# Side chains at the interface of a nanobody and a DUF4183 protein

The target, a DUF4183 domain-containing protein from Bacillales: MPLSIININVNVTGSSTRFFNILATTLTVADGTTIPATAFLNDSGVAATTFPIVTNGYYNFYVNGVLQEGDSYTISASELTFNTVTGLISAGTPLVVEAVEFVTTT

The starting binder, a nanobody: EVQLVESGGGLVQPGGSLTLSCAASGFTSDIILMAWYRQAPGKKRELVAYIFRGGRTYYMKSVKGRFTISRDNAKNSVYLQMNSLRAEDTAVYYCAAFERESFDLYWGQGTLVTVSS

The predicted pose of the binder on its target:
């Protein structure tokens, strides 16, 4: 009796959703400083209501195009929170939150 | 290659008007946002205005009501109409752009605006 082989096709699709905040004023950063999701604009220039919840993927955070170390911030649906960092981010600095989600289909 | 080319700078009297233009080329995806920054001698560069491809705008407090930003998405161009110019508006004005697939601003070379009598 020959063995039957099940052919399984797996596809992975990645998507990136980006949110932009060009600071209007200099931001003083301390541990626990937050920026609400509503301060960020999506690709169309519309204010976000929430950040998307990423279940299979990750977030990235960019300050003036420089990717921030992952432990220096936390992303929730409602806000970005700075962790254990202090300093100033000058007015006019672009902040970008990127939500990367992977979807597996069969 | 990505390029942003500013034009329209010059010398103008207080209370006068000037229009800055910036043409973008070499981008391979949509330009999400175009902006004008300026840097006065001895000062840090500051955001003047921006406009999203959807038309949403922002103006810094000191220029709101005097400056108008606009864009032509078909030409990938942004304009800054500057009215009621003051001495404190004297600066090098830089065009900047955010492309959909980028996480940083692209910058032009700058155009000088001098407001003096």
């Amino acid at each position: 009796m020959p063995l039957s082989i099940i052919n399984i096709n797996v596809n992975v699709t990645g998507s990136s959703t980006r949110f932009f905040n060009i600071l209007a004023t200099t931001l003083t950063v301390a541990d626990g400083t937050t920026i609400p999701a509503t301060a960020f604009l999506n690709d169309s220039g519309v204010a976000a209501t929430t950040f998307p919840i990423v279940t299979n993927g990750y977030y990235n955070f960019y300050v003036n195009g420089v990717l921030q170390e992952g432990d220096s911030y936390t992303i929730s649906a409602s806000e970005l929170t700075f962790n254990t960092v202090t300093g100033l981010i000058s007015a006019g600095t672009p902040l970008v939150v990127e939500a990367v989600e992977f979807v597996t289909t069969t | 290659e990505v390029q942003l080319v500013e034009s329209g700078g010059g010398l103008v009297q207080p209370g006068g008007s000037l229009t800055l233009s910036c043409a973008a080329s070499g981008f391979t995806s949509d330009i999400i946002l175009m902006a004008w920054y300026r840097q006065a001698p001895g000062k840090k560069r500051e955001l003047v205005a921006y406009i999203f491809r959807g038309g949403r705008t922002y103006y810094m407090k000191s220029v709101k009501g005097r400056f108008t930003i606009s864009r032509d998405n078909a030409k990938n161009s942004v304009y800054l109409q500057m009215n009621s110019l003051r001495a404190e508006d004297t600066a090098v004005y830089y065009c900047a752009a955010f492309e959909r697939e980028s996480f940083d601003l692209y910058w032009g070379q700058g155009t000088l605006v001098t407001v003096s009598s």

The target site combines hydrophobic strand residues (Phe20, Ile22, Pro94, Val96), charged Arg18 and Glu98, and loops around Leu41–Gly45 and Asn64–Gly65. The binder meets it with all three complementarity-determining regions (CDRs) and framework Tyr37.

All structures and binding effects here come from computation rather than measurement. Numbering is sequential along each chain, not by an antibody scheme. Substitutions are always in the binder, and each candidate is built on, and compared with, the incumbent, the best design so far.

## 1. p.Tyr58His

In CDR2, Tyr58 rests against target Ala24. Histidine leaves predicted binding about the same, so the incumbent stays. His58 touches target Leu41 instead, while binder Met60 takes up the Ala24 contact, which may compensate.

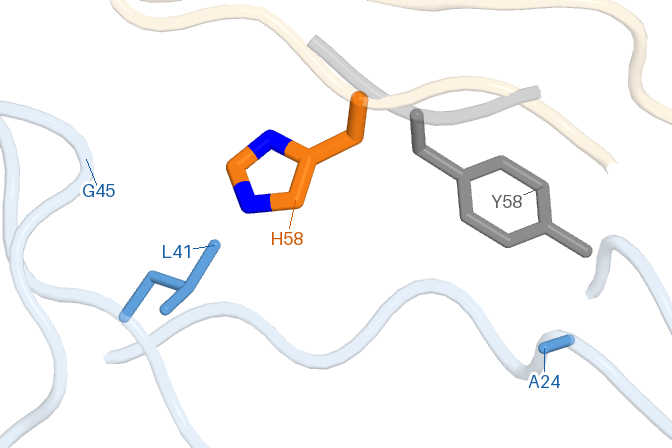
Position 58 in p.Tyr58His, old side chain gray and new orange, with target Ala24, Leu41 and Gly45 in blue. Only one of the repeated predictions is pictured each time, with dashes for its possible hydrogen bonds; some don't hold up in repeat predictions, and the text doesn't count them.

## 2. p.Arg56Ile + p.Phe98Val + p.Phe103Gln

Arg56 contacts target Leu41 and hydrogen-bonds to the Gly45 backbone. In CDR3, Phe98 covers target Phe20, Pro94 and Val96, while Phe103 meets target Arg18, Tyr62, Val96 and Glu98. The combination is predicted to weaken binding greatly, and no reliable complex emerges. Losing two aromatic rings is a plausible cause, though no substitution is isolated.

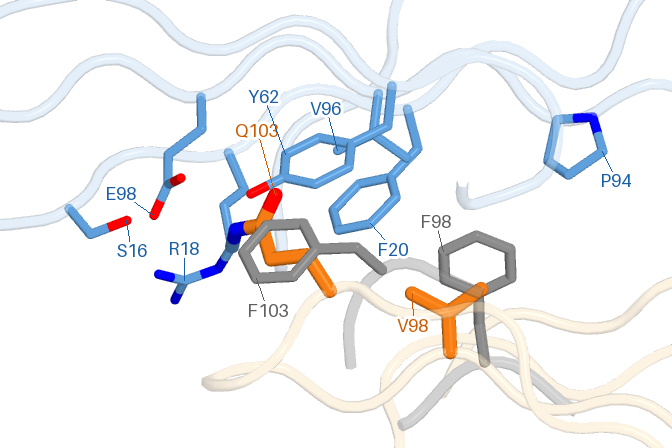
p.Phe98Val + p.Phe103Gln with target Arg18, Phe20, Tyr62 and Val96.

## 3. p.Arg53Tyr + p.Phe103Glu + p.Asp104Ser

Arg53 in CDR2 grazes target Asp43, Phe103 lies on the target strands, and Asp104 touches target Asn64 and Gly65. By the model, this candidate is less likely to bind. Tyr53 and Ser104 make no lasting contact. Glu103 forms a salt bridge with target Arg18 and a hydrogen bond with Tyr62, but leaves Val96 and sits near like-charged Glu98, perhaps cancelling those gains.

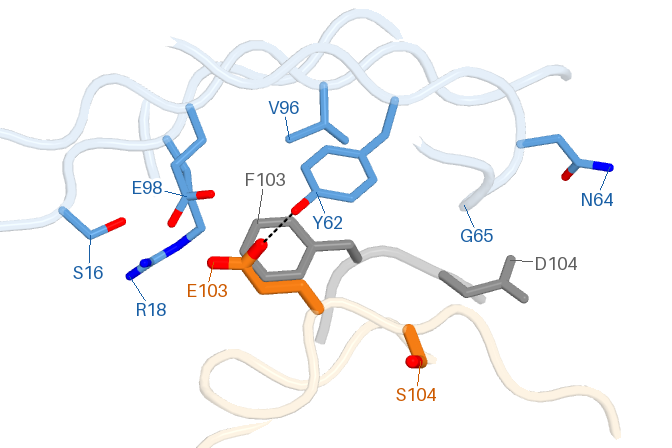
p.Phe103Glu + p.Asp104Ser with target Arg18, Tyr62, Asn64 and Glu98.

## 4. p.Glu101Tyr

Glu101 in CDR3 only brushes target Arg18. Predicted binding falls sharply with tyrosine, and the binder cannot be confidently placed. So slight a contact does not explain the loss.

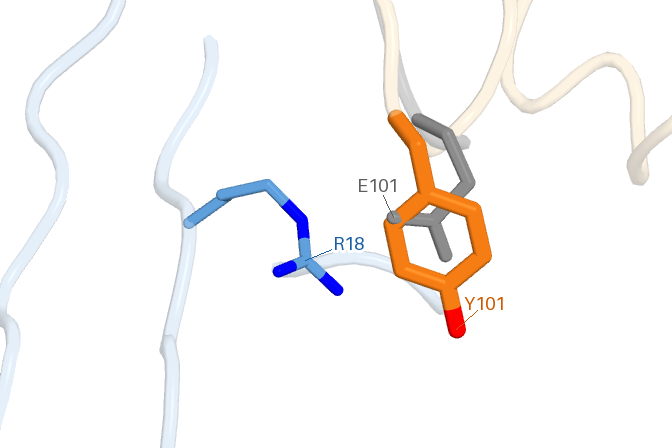
p.Glu101Tyr beside target Arg18.

## 5. p.Asp104Ser

Asp104 sits against target Asn64 and Gly65. Serine alone is predicted to weaken binding. It makes no steady contact, although binder Arg100 now leans on target Arg18. The smaller side chain may fit less well in this version of the interface.

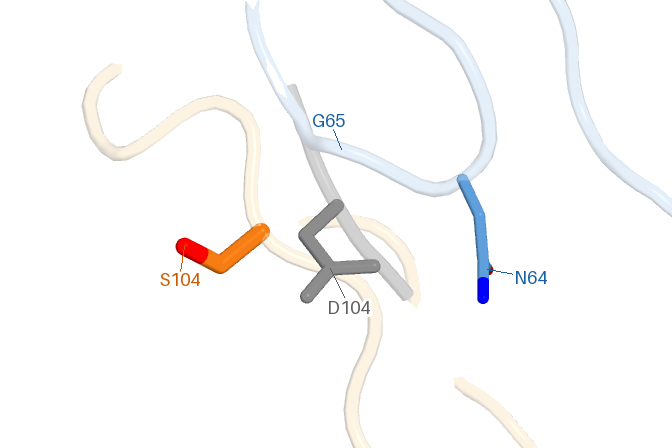
p.Asp104Ser beside target Asn64 and Gly65.

## 6. p.Phe52His + p.Arg56Met + p.Tyr58Val

In CDR2, Phe52 and Arg56 both contact target Leu41 and Gly45, while Tyr58 meets target Ala24. The model finds this candidate much less likely to bind and gives no dependable structure. Reduced aromatic surface could matter, but the individual effects cannot be separated.

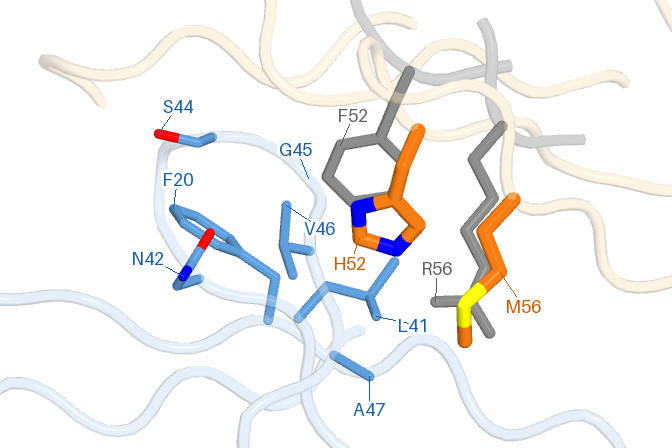
p.Phe52His + p.Arg56Met with target Phe20, Leu41 and Gly45.

## 7. p.Arg100Asn

Arg100 in CDR3 forms a salt bridge with target Asp43, and its backbone hydrogen-bonds to target Arg18 despite their like charges. Asparagine is predicted to weaken binding severely, leaving the complex unresolved. It lacks arginine's reach and charge, either of which may count.

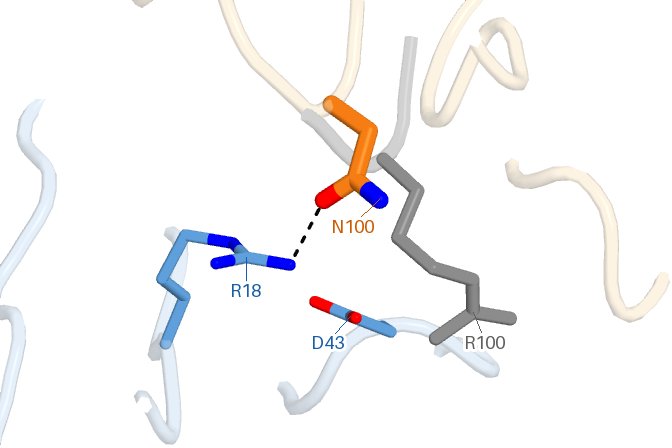
p.Arg100Asn with target Arg18 and Asp43.

## 8. p.Arg56Tyr + p.Phe103Tyr + p.Asp104Arg

Arg56 contacts target Leu41 and Gly45, Phe103 the patch around target Val96, and Asp104 target Asn64 and Gly65. Predicted binding is essentially unchanged, and the incumbent stays. Tyr56 keeps the Leu41 contact, while Arg104 only skims the target. Tyr103 retains most of the ring's packing and adds a backbone hydrogen bond to target Gly65, possibly offsetting losses such as binder Arg100's hydrogen bond.

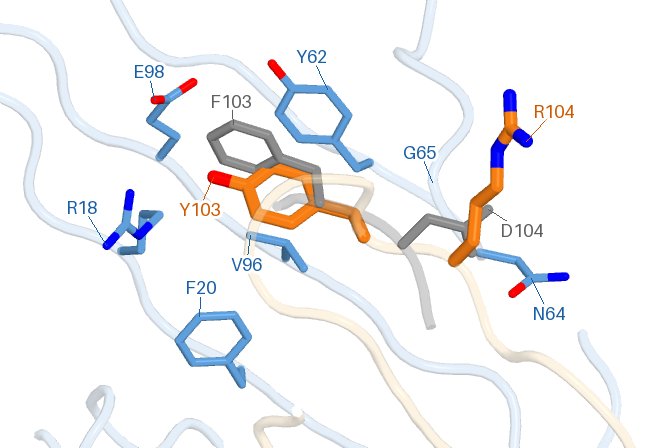
p.Phe103Tyr + p.Asp104Arg with target Tyr62, Asn64, Gly65 and Val96.

## 9. p.Phe52Tyr

Phe52 lies against target Leu41 and Gly45. Adding a hydroxyl makes binding far less likely, by the model. No trustworthy pose results, but the site may lack room or a hydrogen-bond partner for that group.

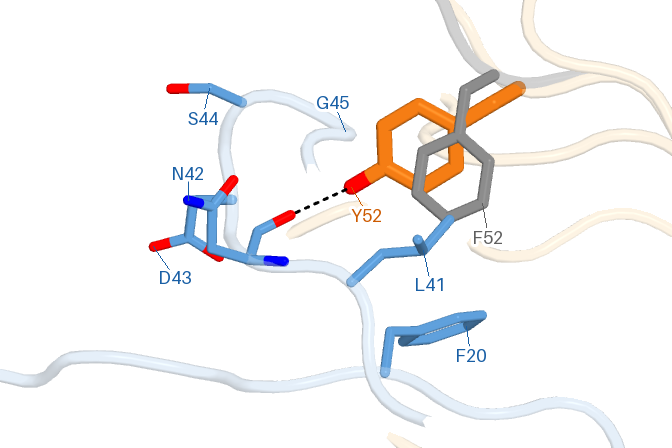
p.Phe52Tyr with target Phe20 and the Leu41–Gly45 loop.

## 10. p.Gly54Ser

Gly54 in CDR2 scarcely reaches target Ser44. Serine is predicted to strengthen binding greatly, and this candidate becomes the incumbent. Ser54 nestles against Ser44 and hydrogen-bonds to its backbone, probably anchoring CDR2: exposed loop backbone suits a small polar partner. Nearby, binder Arg56 shifts toward target Val46, and binder Tyr58 takes over its Leu41 contact and Gly45 hydrogen bond.

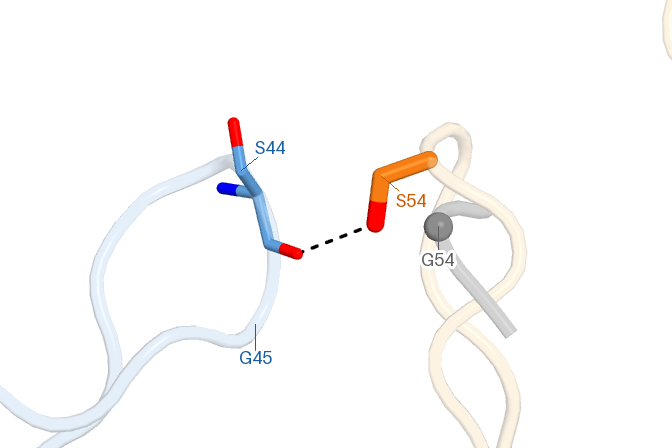
p.Gly54Ser beside target Ser44 and Gly45.

## 11. p.Tyr50Phe + p.Phe98Lys + p.Phe103Met

Tyr50 in CDR2 touches target Ile22, Phe98 covers target Phe20 and Val96, and Phe103 spans target Arg18, Tyr62, Val96 and Glu98. A large loss of binding is predicted, with no reliable arrangement. Lysine's charge on a hydrophobic patch is one suspect among the three changes.

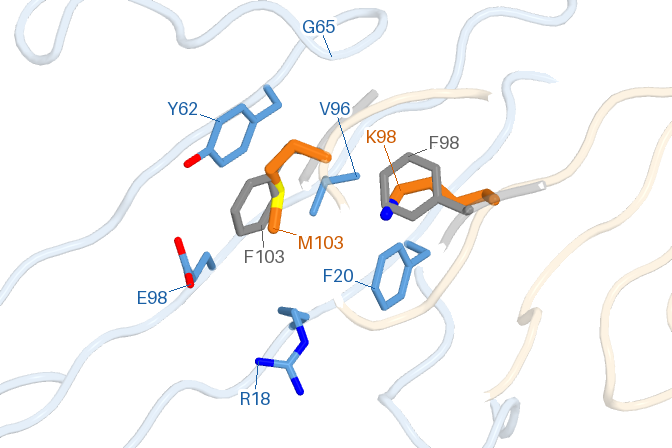
p.Phe98Lys + p.Phe103Met with target Phe20, Tyr62 and Val96.

## 12. p.Ser54Gly + p.Arg56Tyr + p.Phe103Tyr

Ser54 hydrogen-bonds to target Ser44, Arg56 meets target Gly45 and Val46, and Phe103 covers its strand patch. This candidate is much less likely to bind, by the model. Tyr56 touches target Leu41 and Gly45, and Tyr103 hydrogen-bonds to target Glu98 but leaves Val96. The hydrogen bonds from binder positions 54 and 58 disappear, so undoing candidate 10 probably contributes.

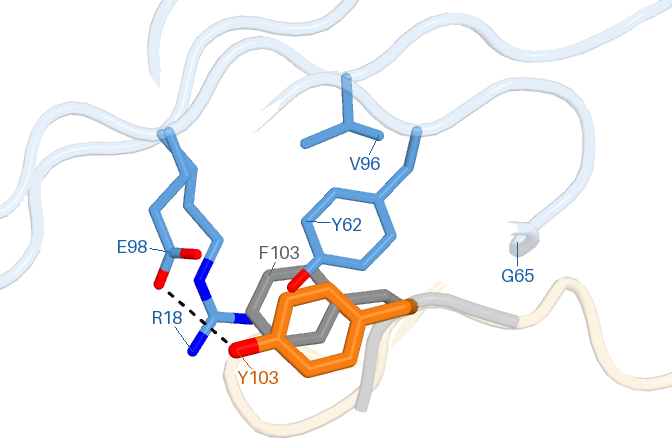
p.Phe103Tyr with target Arg18, Tyr62, Val96 and Glu98.

## 13. p.Ser54Thr + p.Arg56Lys + p.Asp104Ala

Ser54 holds target Ser44, Arg56 contacts target Gly45 and Val46, and Asp104 by now only grazes target Gly65. Together the substitutions are predicted to strengthen binding, and all three carry forward. Thr54 preserves the hydrogen bond, Lys56 keeps the Gly45 contact, and Ala104 hardly meets the target. Aspartate may have become dispensable as its contact faded, but the contacts do not explain the gain.

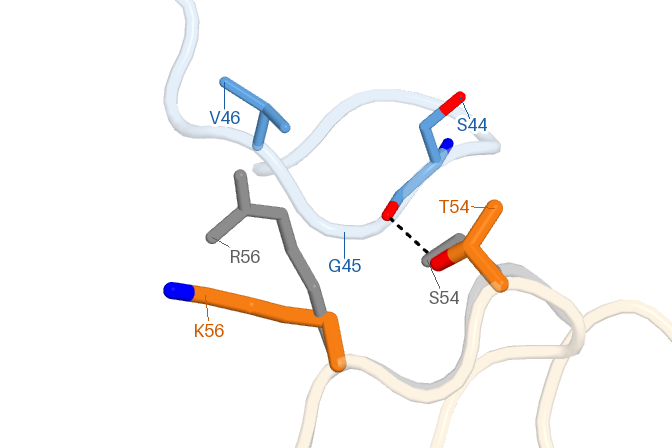
p.Ser54Thr + p.Arg56Lys with target Ser44, Gly45 and Val46.

## 14. p.Ile32Tyr + p.Arg100Lys + p.Leu105Val

Ile32 in CDR1 contacts target Phe20 and Asp43, Arg100's backbone hydrogen-bonds to target Arg18, and Leu105 in CDR3 rests on target Pro94. Predicted binding weakens greatly. Val105 still reaches Pro94, but Tyr32 loses Asp43, and Lys100 stays near positive Arg18 without the hydrogen bond. Binder Phe52 also releases target Ser44, so several losses may add up.

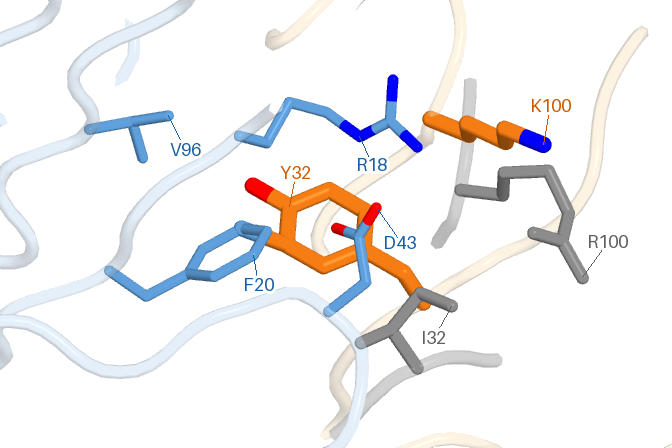
p.Ile32Tyr + p.Arg100Lys with target Arg18, Phe20 and Asp43.

## 15. p.Phe52Tyr + p.Arg100Ser + p.Phe103Met

Phe52 now contacts target Leu41, Asp43, Ser44 and Gly45. Arg100 adjoins target Arg18, and Phe103 supplements its packing with a backbone hydrogen bond to target Gly65. Binding becomes far less likely, by the model, with no credible pose. Given candidate 9, Tyr52 alone could account for this.

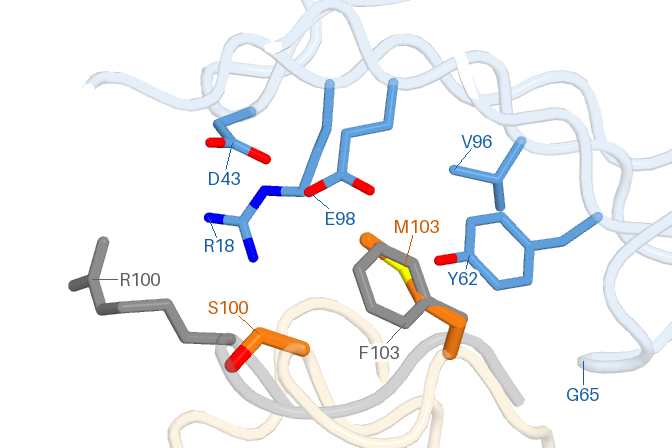
p.Arg100Ser + p.Phe103Met with target Arg18, Asp43, Tyr62 and Val96.

## 16. p.Phe52Tyr

Phe52, set against the target's Leu41–Gly45 loop, now changes alone. Tyrosine is again predicted to weaken binding greatly, and the complex is uncertain. The revised CDR2 apparently accommodates the hydroxyl no better.

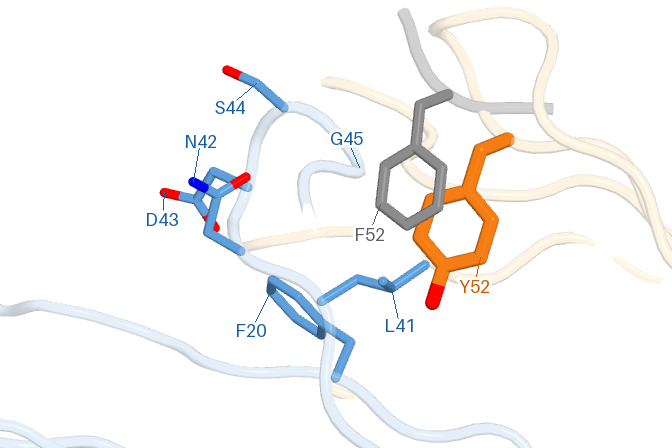
p.Phe52Tyr with target Phe20, Leu41, Ser44 and Gly45.

## 17. p.Phe52Asn

The same ring, lying along target Leu41–Gly45, gives way to a small amide. The model predicts much weaker binding and settles on no clear pose. Since both smaller and larger polar replacements fare badly, the site seems to need a nonpolar ring.

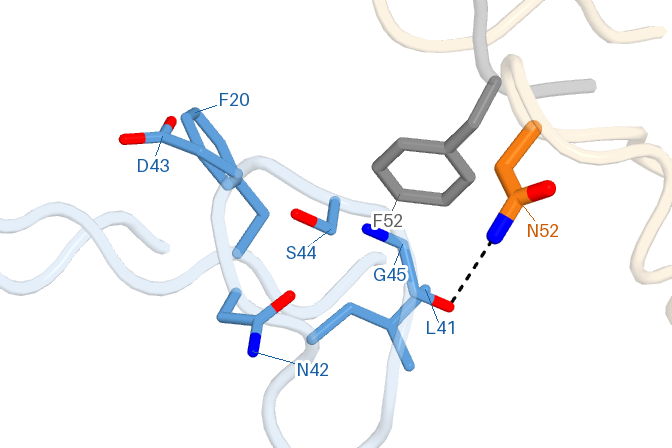
p.Phe52Asn with target Phe20 and the Leu41–Gly45 loop.

## 18. p.Glu99Asp

Glu99 in CDR3 makes only glancing contact with target Arg18. Shortening it is predicted to strengthen binding, giving a new incumbent. Asp99 has no stable target contact. Elsewhere, binder Ile32 gains target Arg18 and binder Phe52 gains target Phe20, while binder Phe98 leaves target Pro94 and Arg100 loses its hydrogen bond. The benefit may be indirect, through loop shape.

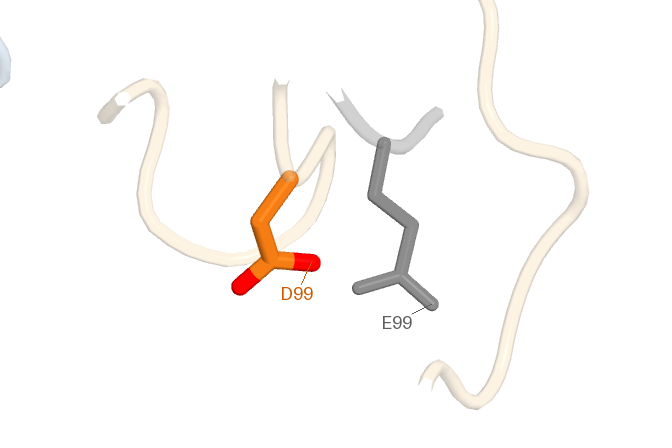
p.Glu99Asp, with no target residue close enough to draw.

## What the target wants

The best design is candidate 18: EVQLVESGGGLVQPGGSLTLSCAASGFTSDIILMAWYRQAPGKKRELVAYIFRTGKTYYMKSVKGRFTISRDNAKNSVYLQMNSLRAEDTAVYYCAAFDRESFALYWGQGTLVTVSS

It carries p.Gly54Thr + p.Arg56Lys + p.Glu99Asp + p.Asp104Ala. By the model, it is far more likely to bind than the starting nanobody, and its interface is confidently predicted.

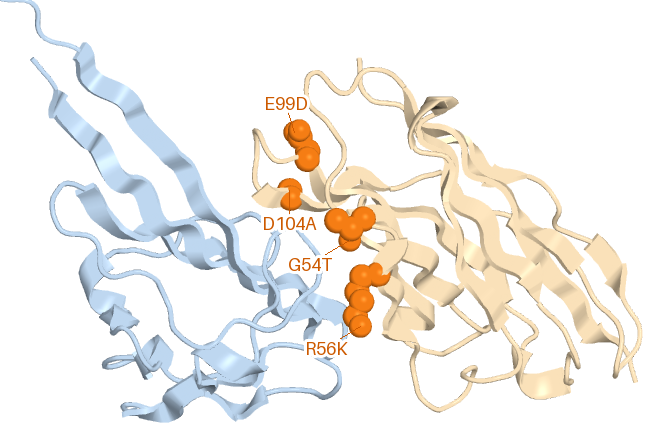
The final complex, target pale blue and binder pale orange, with side chains that differ from the start as orange spheres.

The predictions favor hydrophobic cover for the target strands: binder Ile32, Leu33 and Tyr50 around target Phe20 and Ile22, and binder Phe98, Phe103 and Leu105 around target Pro94 and Val96. Support for the rings at 98 and 103 comes only from combined substitutions.

At the target's Leu41–Gly45 loop, they favor phenylalanine at binder position 52 and serine or threonine at 54, hydrogen-bonded to the target Ser44 backbone. Binder positions 56 and 58 allow some variety. In CDR3 they favor Asp99, Arg100 and Glu101, although direct contacts explain these preferences poorly, and tolerance at 104 seems to depend on context.

The changes to avoid, by the model, are polar replacements for binder Phe52, a return to Gly54, loss of the phenylalanine rings in CDR3, and the tested replacements of Arg100 and Glu101.